# Substitutions in an antibody Fv at the surface of a bacterial TusA family sulfurtransferase

The surface covered by the binder consisted of a loop bearing a cysteine and a proline, the helix that follows it, and a second helix presenting a tryptophan among polar residues. It belonged to a bacterial sulfurtransferase of the TusA family, and the binder was an antibody Fv. All structures and outcomes below came from computational prediction rather than measurement, and real binding may differ.

Target sequence: MDVKEDHLLDARGLKCPMPSVKTALALEQLESGGIVKVIIDDPVSRNDLPQWVKGNGHHVLGIEEKDDCVEVYVKKGGG

Starting Fv: VH: DVKLVESGGGLVKPGGSLKLSCAASGFIVIKAYMSWVRQTPEKRLEWVAIILNGANIAYYSDSVKGRFTISRDNAKNTLYLQMSSLKSEDTAMYYCTRAGPSLSMGGAAAYWGQGTSVTVSS VL: DIQMTQSPASLSASVGETVTITCRASGNVDGYLAWYQQKQGKSPQLLVYNANNLNDGVPSRFSGSGSGTQYSLKINSLQPEDFGSYYCQHLRGAPFTFGGGTKLEIK

The predicted pose of the binder on its target:
């Protein structure tokens, strides 16, 4: 992805639901439209984090697969 | 003034079902991380289930997975625990809990109801 | 799954004494640890979150410490209202397991 994040959240080693909890905290520090890049390696969170993001009025801009992790780009919704 | 009030407990035979309710006031249930925690007759605390804010994403302890369902009714501001295939090991006081008002508190249960008693016995 | 081993299971102490309760995790919980107090006939109450932060209204004679797999709750200068049961819980991820509890009794 050619998206520049405003904040990098390294959530590797965290199990569900903690990547969602940490993403929520990171988004609270940003203005609407701000971008968090979230790095996760928990297989359950790979499926759950995008769903949580959308359910809370935010946007998934993209997901990049890496060898040992997944990078999820989250844009803070209006609110 | 956060308040959680559990109800729906009782005596049930093995294999039976119960639905527990937790009426919430002072906050909006869908905006909070809500959990059920139970306390056995031996006074052990056991986490049962959690439902995430803003989404219908839930996680369960292995001992109840497939038998219990956590849910909420946003119009009634109420959390539920549907229990089925009950076993004697499910006998406990069931507490409704909410995480602290700031997510920076790490999900710790800052608010507890008074509990509702479930007895599973022949 | 991470298991929490809490010790001691029971403890007798006098008012004015200082006591320490410990929890050992079977894997790193990275400071995601809470302590609860339960008085006879009451619901548990949150004392400490994130290993070392006191919840609002908790007296400063309580303190939490630790990192990694080893955590402690210290109660300085015990008061009559401090007797009861204490539980740790990790919050690193589901399942959010509790320690087995410590019953603190008056000597």
């Amino acid at each position: 992805m050619d998206v520049k994040e405003d904040h990098l959240l390294d959530a590797r080693g965290l199990k569900c639901p903690m990547p969602s909890v940490k993403t929520a905290l990171a988004l609270e520090q940003l203005e609407s439209g701000g971008i968090v890049k979230v790095i996760i390696d928990d297989p359950v969170s790979r499926n759950d984090l995008p769903q949580w993001v959308k359910g809370n009025g935010h946007h998934v801009l993209g997901i990049e697969e890496k060898d040992d992790c997944v990078e999820v780009y989250v844009k803070k919704g209006g609110g | 003034d956060v308040k959680l009030v559990e109800s729906g407990g009782g005596l049930v035979k093995p294999g039976g079902s119960l639905k527990l309710s937790c009426a919430a006031s002072g906050f909006i249930v869908i905006k909070a991380y809500m959990s059920w925690v139970r306390q056995t007759p031996e006074k052990r605390l056991e986490w049962v289930a959690i439902i995430l804010n803003g989404a219908n994403i839930a996680y369960y302890s292995d001992s109840v997975k497939g038998r219990f369902t956590i849910s909420r009714d946003n119009a009634k501001n109420t959390l539920y625990l549907q229990m089925s295939s009950l076993k004697s090991e499910d006998t406990a006081m069931y507490y409704c809990t909410r995480a602290g008002p700031s997510l920076s508190m790490g999900g710790a249960a800052a608010y507890w109801g008074q509990g509702t008693s479930v007895t599973v016995s022949s | 799954d991470i298991q929490m081993t809490q010790s001691p299971a029971s403890l007798s102490a006098s008012v004015g004494e200082t006591v320490t309760i410990t929890c050992r995790a079977s894997g790193n919980v990275d400071g995601y640890l809470a302590w609860y107090q339960q008085k006879q006939g009451k619901s548990p109450q949150l004392l400490v979150y994130n290993a070392n932060n006191l919840n609002d209204g908790v007296p400063s004679r309580f303190s939490g410490s630790g990192s990694g797999t080893q955590y402690s709750l210290k109660i300085n200068s015990l008061q009559p209202e401090d007797f009861g049961s204490y539980y740790c819980q990790h919050l690193r991820g589901a399942p959010f397991t509790f320690g087995g509890g410590t019953k603190l009794e008056i000597k």

Binder residues are marked HC (heavy chain) or LC (light chain), and unmarked residues belong to the target. Numbering runs sequentially along each chain and follows no antibody scheme. Each round was built on and compared with the parent sequence, meaning the best design up to that point.

## CDR-H2 and the light-chain loops

In round 1, HC N56D was predicted to be neutral. HC Asn56, in CDR-H2, had no consistent contact with the target, and the aspartate only grazed Gln51. The added negative charge apparently found no partner at this edge of the interface, and the parent sequence was kept.

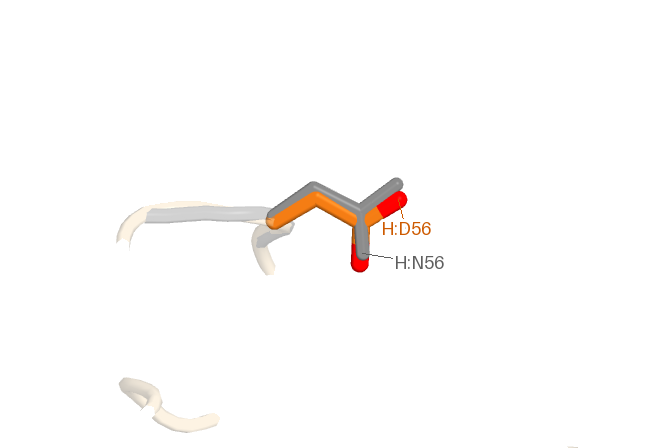
HC N56D is shown with the old side chain in gray and the new one in orange; target residues, blue in the close-ups, were too distant to be drawn here. Dashes in these pictures mark polar contacts in a single prediction; a bond that most other predictions lack is treated as absent in the text.

Round 2 tested LC A94S, which was also predicted to be neutral and was not adopted. This CDR-L3 residue formed a main-chain hydrogen bond with the backbone of Cys16, an interaction available to alanine and serine alike.

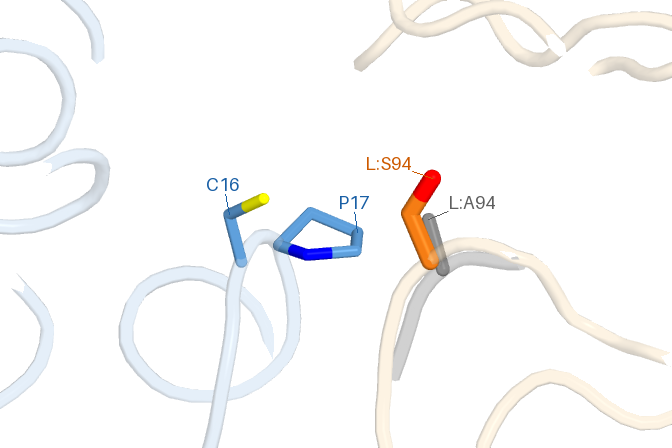
LC A94S is shown beside Cys16 and Pro17.

LC G93L, in round 3, was predicted to be strongly deleterious. LC Gly93 had lain lightly against Lys15, Cys16 and Met18, whereas the leucine variant could not be placed on the target with confidence. A bulky side chain may not have fitted where the two loops approached each other, and the glycine was retained.

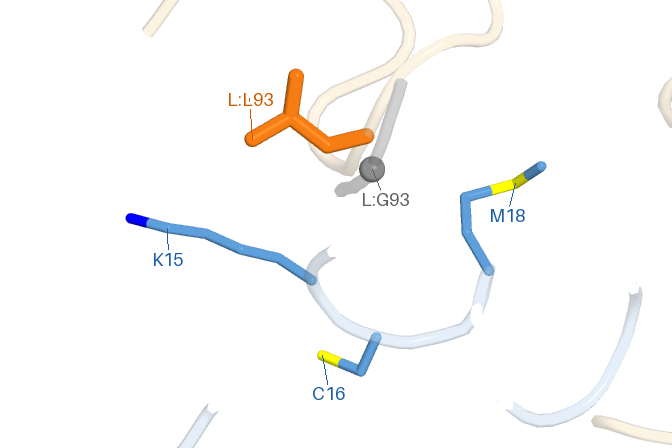
LC G93L is shown with Lys15, Cys16 and Met18.

The round 4 substitution, LC Y32E, was predicted to be beneficial. In CDR-L1, LC Tyr32 had rested against Met18 and hydrogen-bonded to Lys22. Glutamate gave up that packing but formed a salt bridge with Lys22, suggesting that a complementary charge suited this spot better than an aromatic ring. Elsewhere, HC Ser104 met Leu25, LC Phe96 met Met18, and LC Arg92 gained a backbone hydrogen bond with Lys15. This variant became the parent sequence.

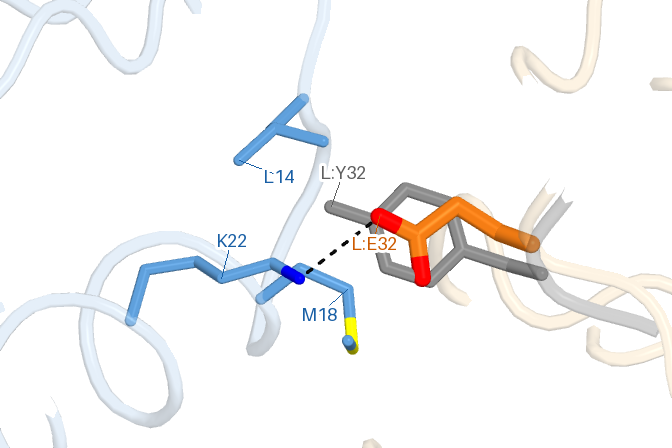
LC Y32E is shown with Leu14, Met18 and Lys22.

Round 5 combined LC R92N with LC A94S, and the pair was predicted to be strongly beneficial. LC Arg92 had packed against Leu14 and hydrogen-bonded to the backbones of Gly13 and Lys15, while the shorter asparagine merely brushed Leu14 and Met18. LC Ser94 preserved the bond to Cys16, and the packing that HC Ser104 and LC Phe96 had gained in round 4 was lost. These contacts did not explain the improvement, although removing a positive charge near Lys15 may have helped. Both substitutions were carried forward.

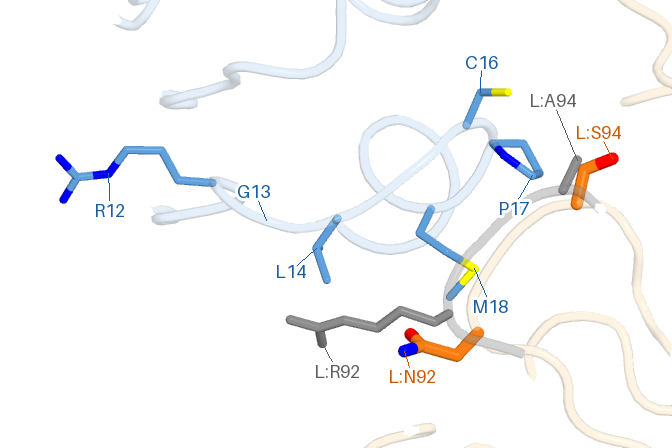
LC R92N and LC A94S are shown along the target segment from Arg12 to Met18.

## Contacts along the cysteine loop and adjoining helix

In round 6, HC Y33F together with HC L52I was predicted to be strongly deleterious. Phenylalanine in CDR-H1 still packed against Val21, and isoleucine in CDR-H2 still lay against Pro17 and Trp52. The contacts of HC Ser104 with Leu25 and LC Phe96 with Met18 even returned, and LC Asn92 gained a backbone bond with Lys15. Nothing in this pattern accounted for the decline, and the missing hydroxyl could not be separated from the altered branching. Neither change was kept.

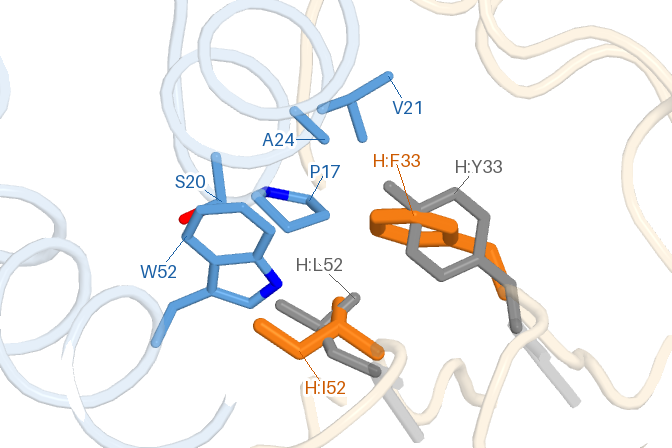
HC Y33F and HC L52I are shown with Pro17, Ser20, Val21, Ala24 and Trp52.

The reversion LC S94A, in round 7, was predicted to be strongly deleterious, so the serine stayed. The backbone bond to Cys16 persisted with alanine, leaving no evident explanation in the contacts. Serine thus mattered alongside LC Glu32 and LC Asn92, although it had made no difference in the starting Fv. Its hydroxyl may have helped shape CDR-L3 in the newer setting.

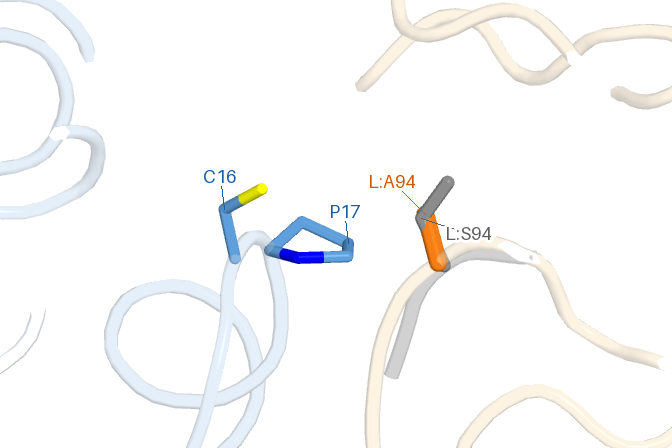
LC S94A is shown beside Cys16 and Pro17.

For HC L103I in round 8, the predicted effect was strongly deleterious. HC Leu103, in CDR-H3, had packed against Ala24. Isoleucine instead lay against Lys22, Leu25 and Ala26 and made a backbone hydrogen bond to Lys22. The additional contacts seemed to reflect a different seating on the helix rather than a better fit, and leucine was retained.

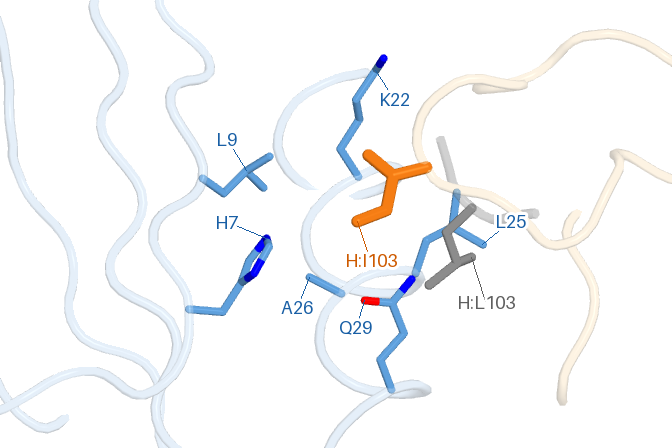
HC L103I is shown near Leu9, Lys22, Leu25 and Ala26, with the old binder superimposed on the new pose.

Round 9 introduced HC Y33M, which was predicted to be strongly deleterious and was discarded. Methionine still reached Val21, but the Fv moved on the target. HC Ile57 lost Asp48 and Gln51, while HC Leu103 left Ala24 for Leu9 and Lys22. A flexible chain may have been less able than the tyrosine to hold the binder's orientation.

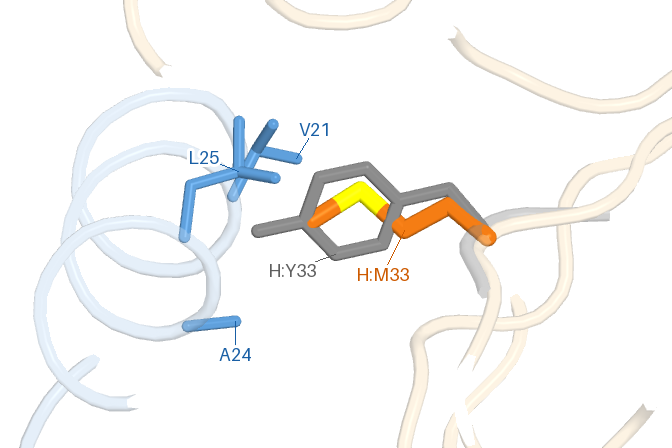
HC Y33M is shown with Val21, Ala24 and Leu25, with the old binder superimposed on the new pose.

## CDR-H2, CDR-H3 and CDR-L3

HC A55P and LC G93P were paired in round 10 and were predicted to be strongly deleterious. HC Ala55 had skimmed Gln51, Trp52 and Gly55, and LC Gly93 had skimmed the stretch from Lys15 to Met18. With both prolines present, no reliable binding arrangement emerged. Proline restricts the backbone and removes its amide hydrogen, so either loop could have been distorted. The parent sequence was unchanged.

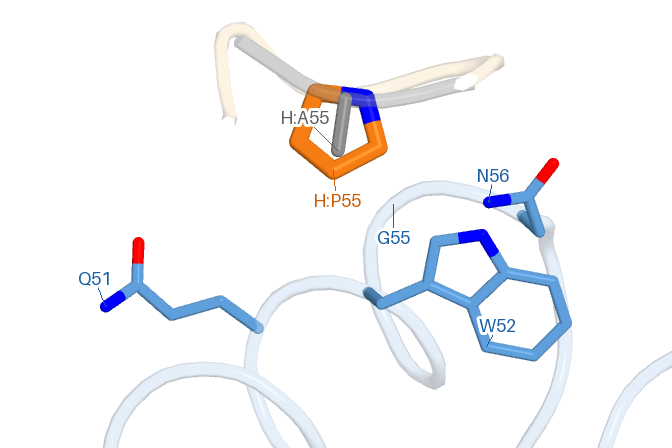
HC A55P is shown with Gln51, Trp52, Gly55 and Asn56.

In round 11, HC N56D was tested on the current parent sequence and was predicted to be beneficial. Asparagine and aspartate each made only marginal contact with Gln51, and the gain in packing was a distant one, between LC Glu32 and Met18. The local contacts therefore offered no explanation. The contrast with round 1 suggested that the effect depended on the intervening light-chain changes. HC Asp56 was carried forward.

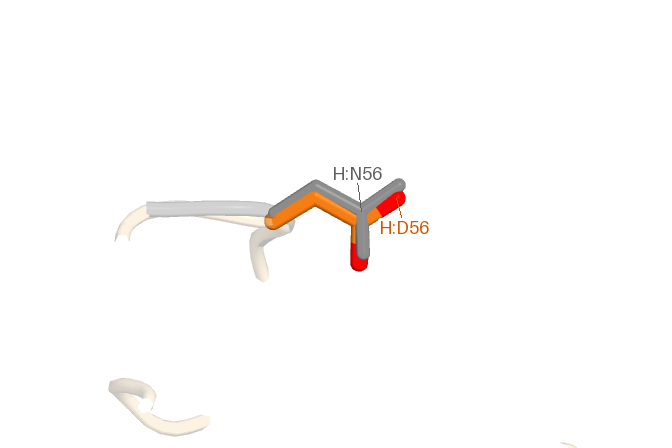
HC N56D is shown with no target residue near enough to be drawn.

HC L103V, the substitution in round 12, was predicted to be strongly deleterious and was not retained. Leucine had packed against Ala24 and Glu28, whereas valine took up the contacts with Lys22, Leu25 and Ala26 seen in round 8. The whole Fv shifted: HC Tyr33 gained contacts with Ser20 and Ala24, HC Ile57 lost Asp48 and Gln51, and LC Glu32 exchanged Met18 for Leu14. The shorter side chain may have been unable to anchor the original arrangement.

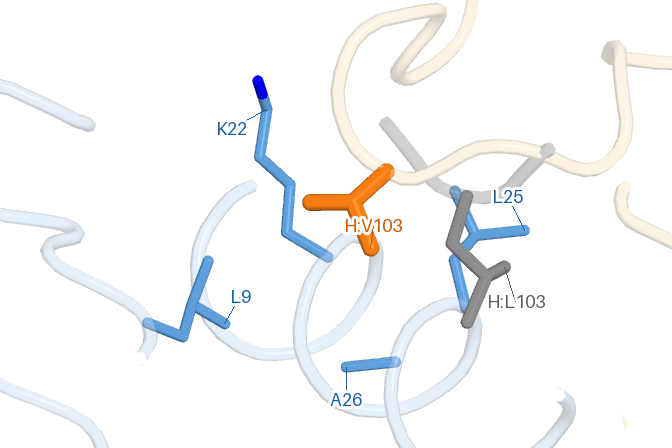
HC L103V is shown with Leu9, Lys22, Leu25 and Ala26, with the old binder superimposed on the new pose.

Round 13 paired HC L103I with LC G93A, a combination predicted to be neutral. This time isoleucine held the leucine's place against Ala24 and Glu28 and added Leu25. LC Ala93 lightly contacted Lys15, Cys16 and Met18, and HC Ala55 settled against Gln51. Isoleucine was therefore tolerable in some settings, but the difference from round 8 could have come from LC Ala93, HC Asp56 or both. The parent sequence was kept.

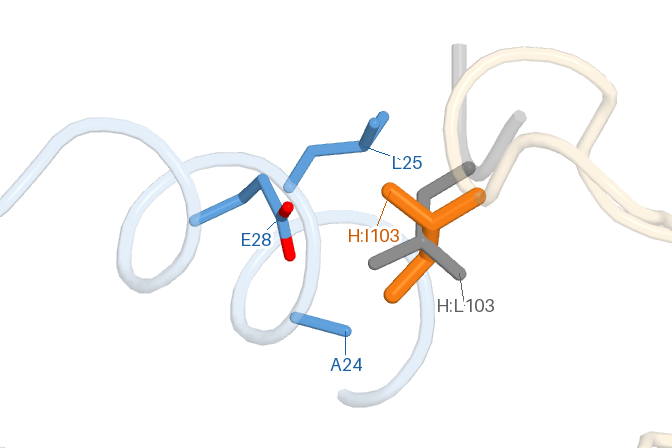
HC L103I is shown with Ala24, Leu25 and Glu28.

In round 14, HC G107L was predicted to be beneficial. HC Gly107, in CDR-H3, had made no stable contact with the target, while leucine reached Val21, which was already contacted by HC Tyr33. The new side chain probably filled free space and buried more of this nonpolar patch. The variant became the parent sequence.

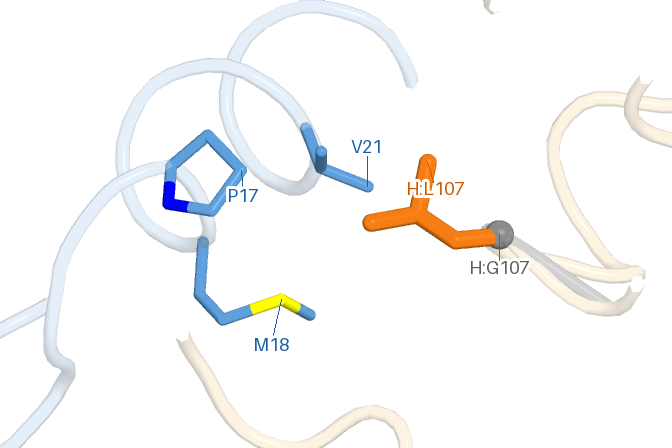
HC G107L is shown with Pro17, Met18 and Val21.

LC L91F with LC F96Y, in round 15, was predicted to be strongly deleterious. LC Phe91 contacted Met18 as faintly as the leucine had. LC Tyr96 kept the packing on Pro17 and added a hydrogen bond to the Cys16 backbone, and HC Leu107 also reached Pro17. These gains did not explain the result. Enlarging both residues may have crowded CDR-L3, or the hydroxyl may have been costly to bury, but neither substitution was tested alone. Both were dropped.

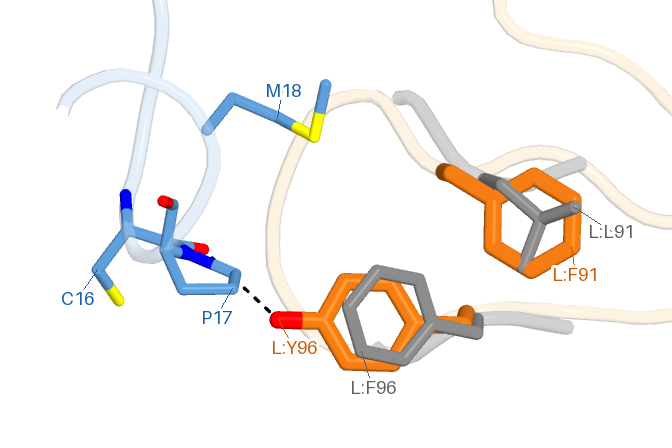
LC L91F and LC F96Y are shown with Cys16, Pro17 and Met18.

The predicted effect of HC N53Y in round 16 was neutral. Tyrosine preserved the backbone-mediated hydrogen bonds to Trp52 and Asn56 but lost the asparagine's additional bond to Trp52, while HC Ala55 gained packing against that tryptophan. The bonds involving the backbone appeared to matter more than the side chain, and HC Asn53 remained.

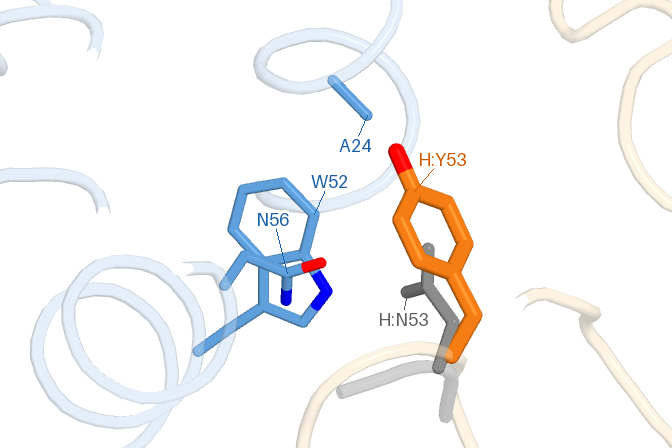
HC N53Y is shown with Ala24, Trp52 and Asn56.

Round 17 examined HC S104Y, which was predicted to be neutral and was not adopted. Serine had only grazed Leu25, whereas tyrosine packed against it and hydrogen-bonded to Gln29. Such contacts at the rim of the interface may have been too exposed to solvent to add much.

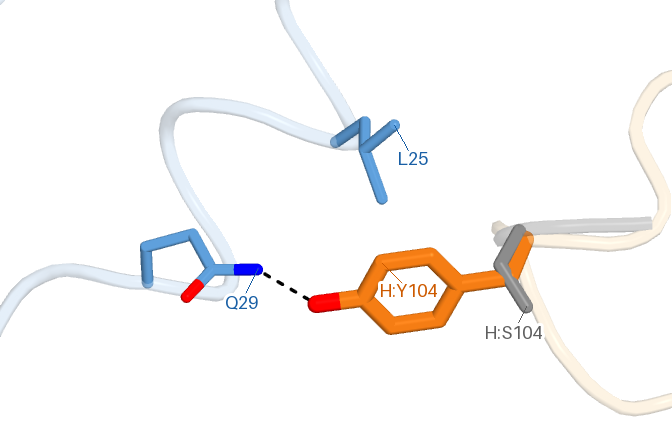
HC S104Y is shown with Leu25 and Gln29.

In round 18, LC G93V was predicted to be strongly deleterious. Valine pressed against Lys15, replacing the glycine's light contact along the stretch from Lys15 to Met18. Together with the leucine and alanine variants, this suggested room for little more than a methyl group. The glycine was retained.

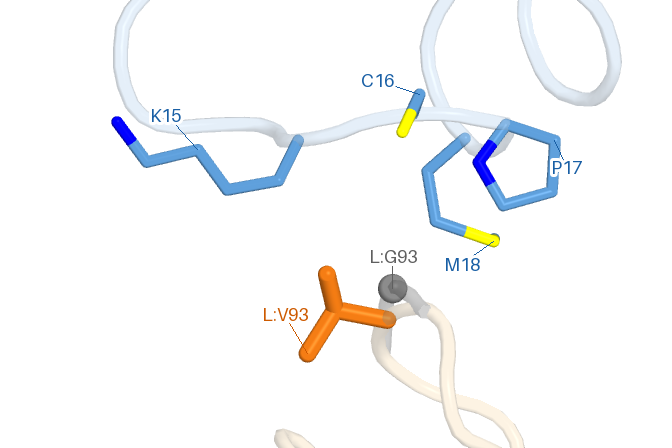
LC G93V is shown with Lys15, Cys16, Pro17 and Met18.

## The complete interface

The best design was the round 14 variant, which carried HC N56D, HC G107L, LC Y32E, LC R92N and LC A94S. It was predicted to be a large improvement over the starting Fv, and its interface was modelled with confidence.

Resulting Fv: VH: DVKLVESGGGLVKPGGSLKLSCAASGFIVIKAYMSWVRQTPEKRLEWVAIILNGADIAYYSDSVKGRFTISRDNAKNTLYLQMSSLKSEDTAMYYCTRAGPSLSMGLAAAYWGQGTSVTVSS VL: DIQMTQSPASLSASVGETVTITCRASGNVDGELAWYQQKQGKSPQLLVYNANNLNDGVPSRFSGSGSGTQYSLKINSLQPEDFGSYYCQHLNGSPFTFGGGTKLEIK

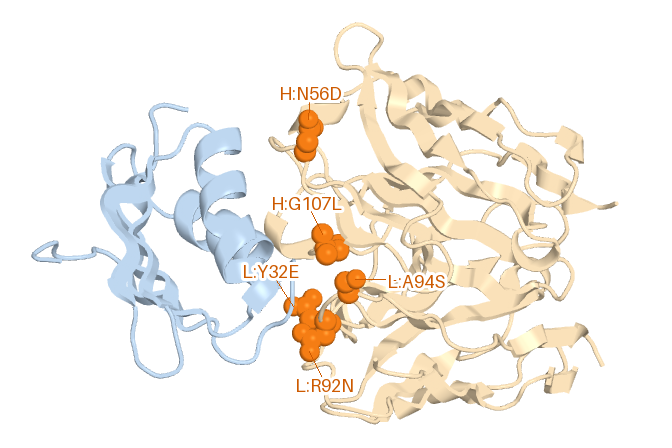
The whole complex is shown with the target in pale blue, the binder in pale orange and the side chains that differ from the start as orange spheres.

The predictions favored nonpolar cover over the center of the site. HC Tyr33 and HC Leu107 met Val21, HC Leu52, HC Tyr59 and LC Phe96 met Pro17, and HC Leu103 lay along Ala24, Leu25 and Glu28. On the second helix, HC Leu52 and HC Ile57 packed against Trp52, HC Tyr59 hydrogen-bonded to Asp48, and HC position 53 made backbone-mediated bonds with either asparagine or tyrosine.

Around this center, the predictions favored an acidic residue at LC position 32 to pair with Lys22. They also favored a CDR-L3 with asparagine, glycine and serine at LC positions 92 to 94, held against the Cys16 backbone. LC Ser94 and HC Asp56 helped only in the company of other substitutions.

The changes to avoid were side chains larger than alanine at LC position 93, replacement of HC Tyr33, the paired prolines, and joint enlargement of LC positions 91 and 96. Valine at HC position 103 was also disfavored, and isoleucine there was tolerated in only one setting. Added contacts alone were a poor guide to the predicted outcome, particularly when the Fv had moved to make them.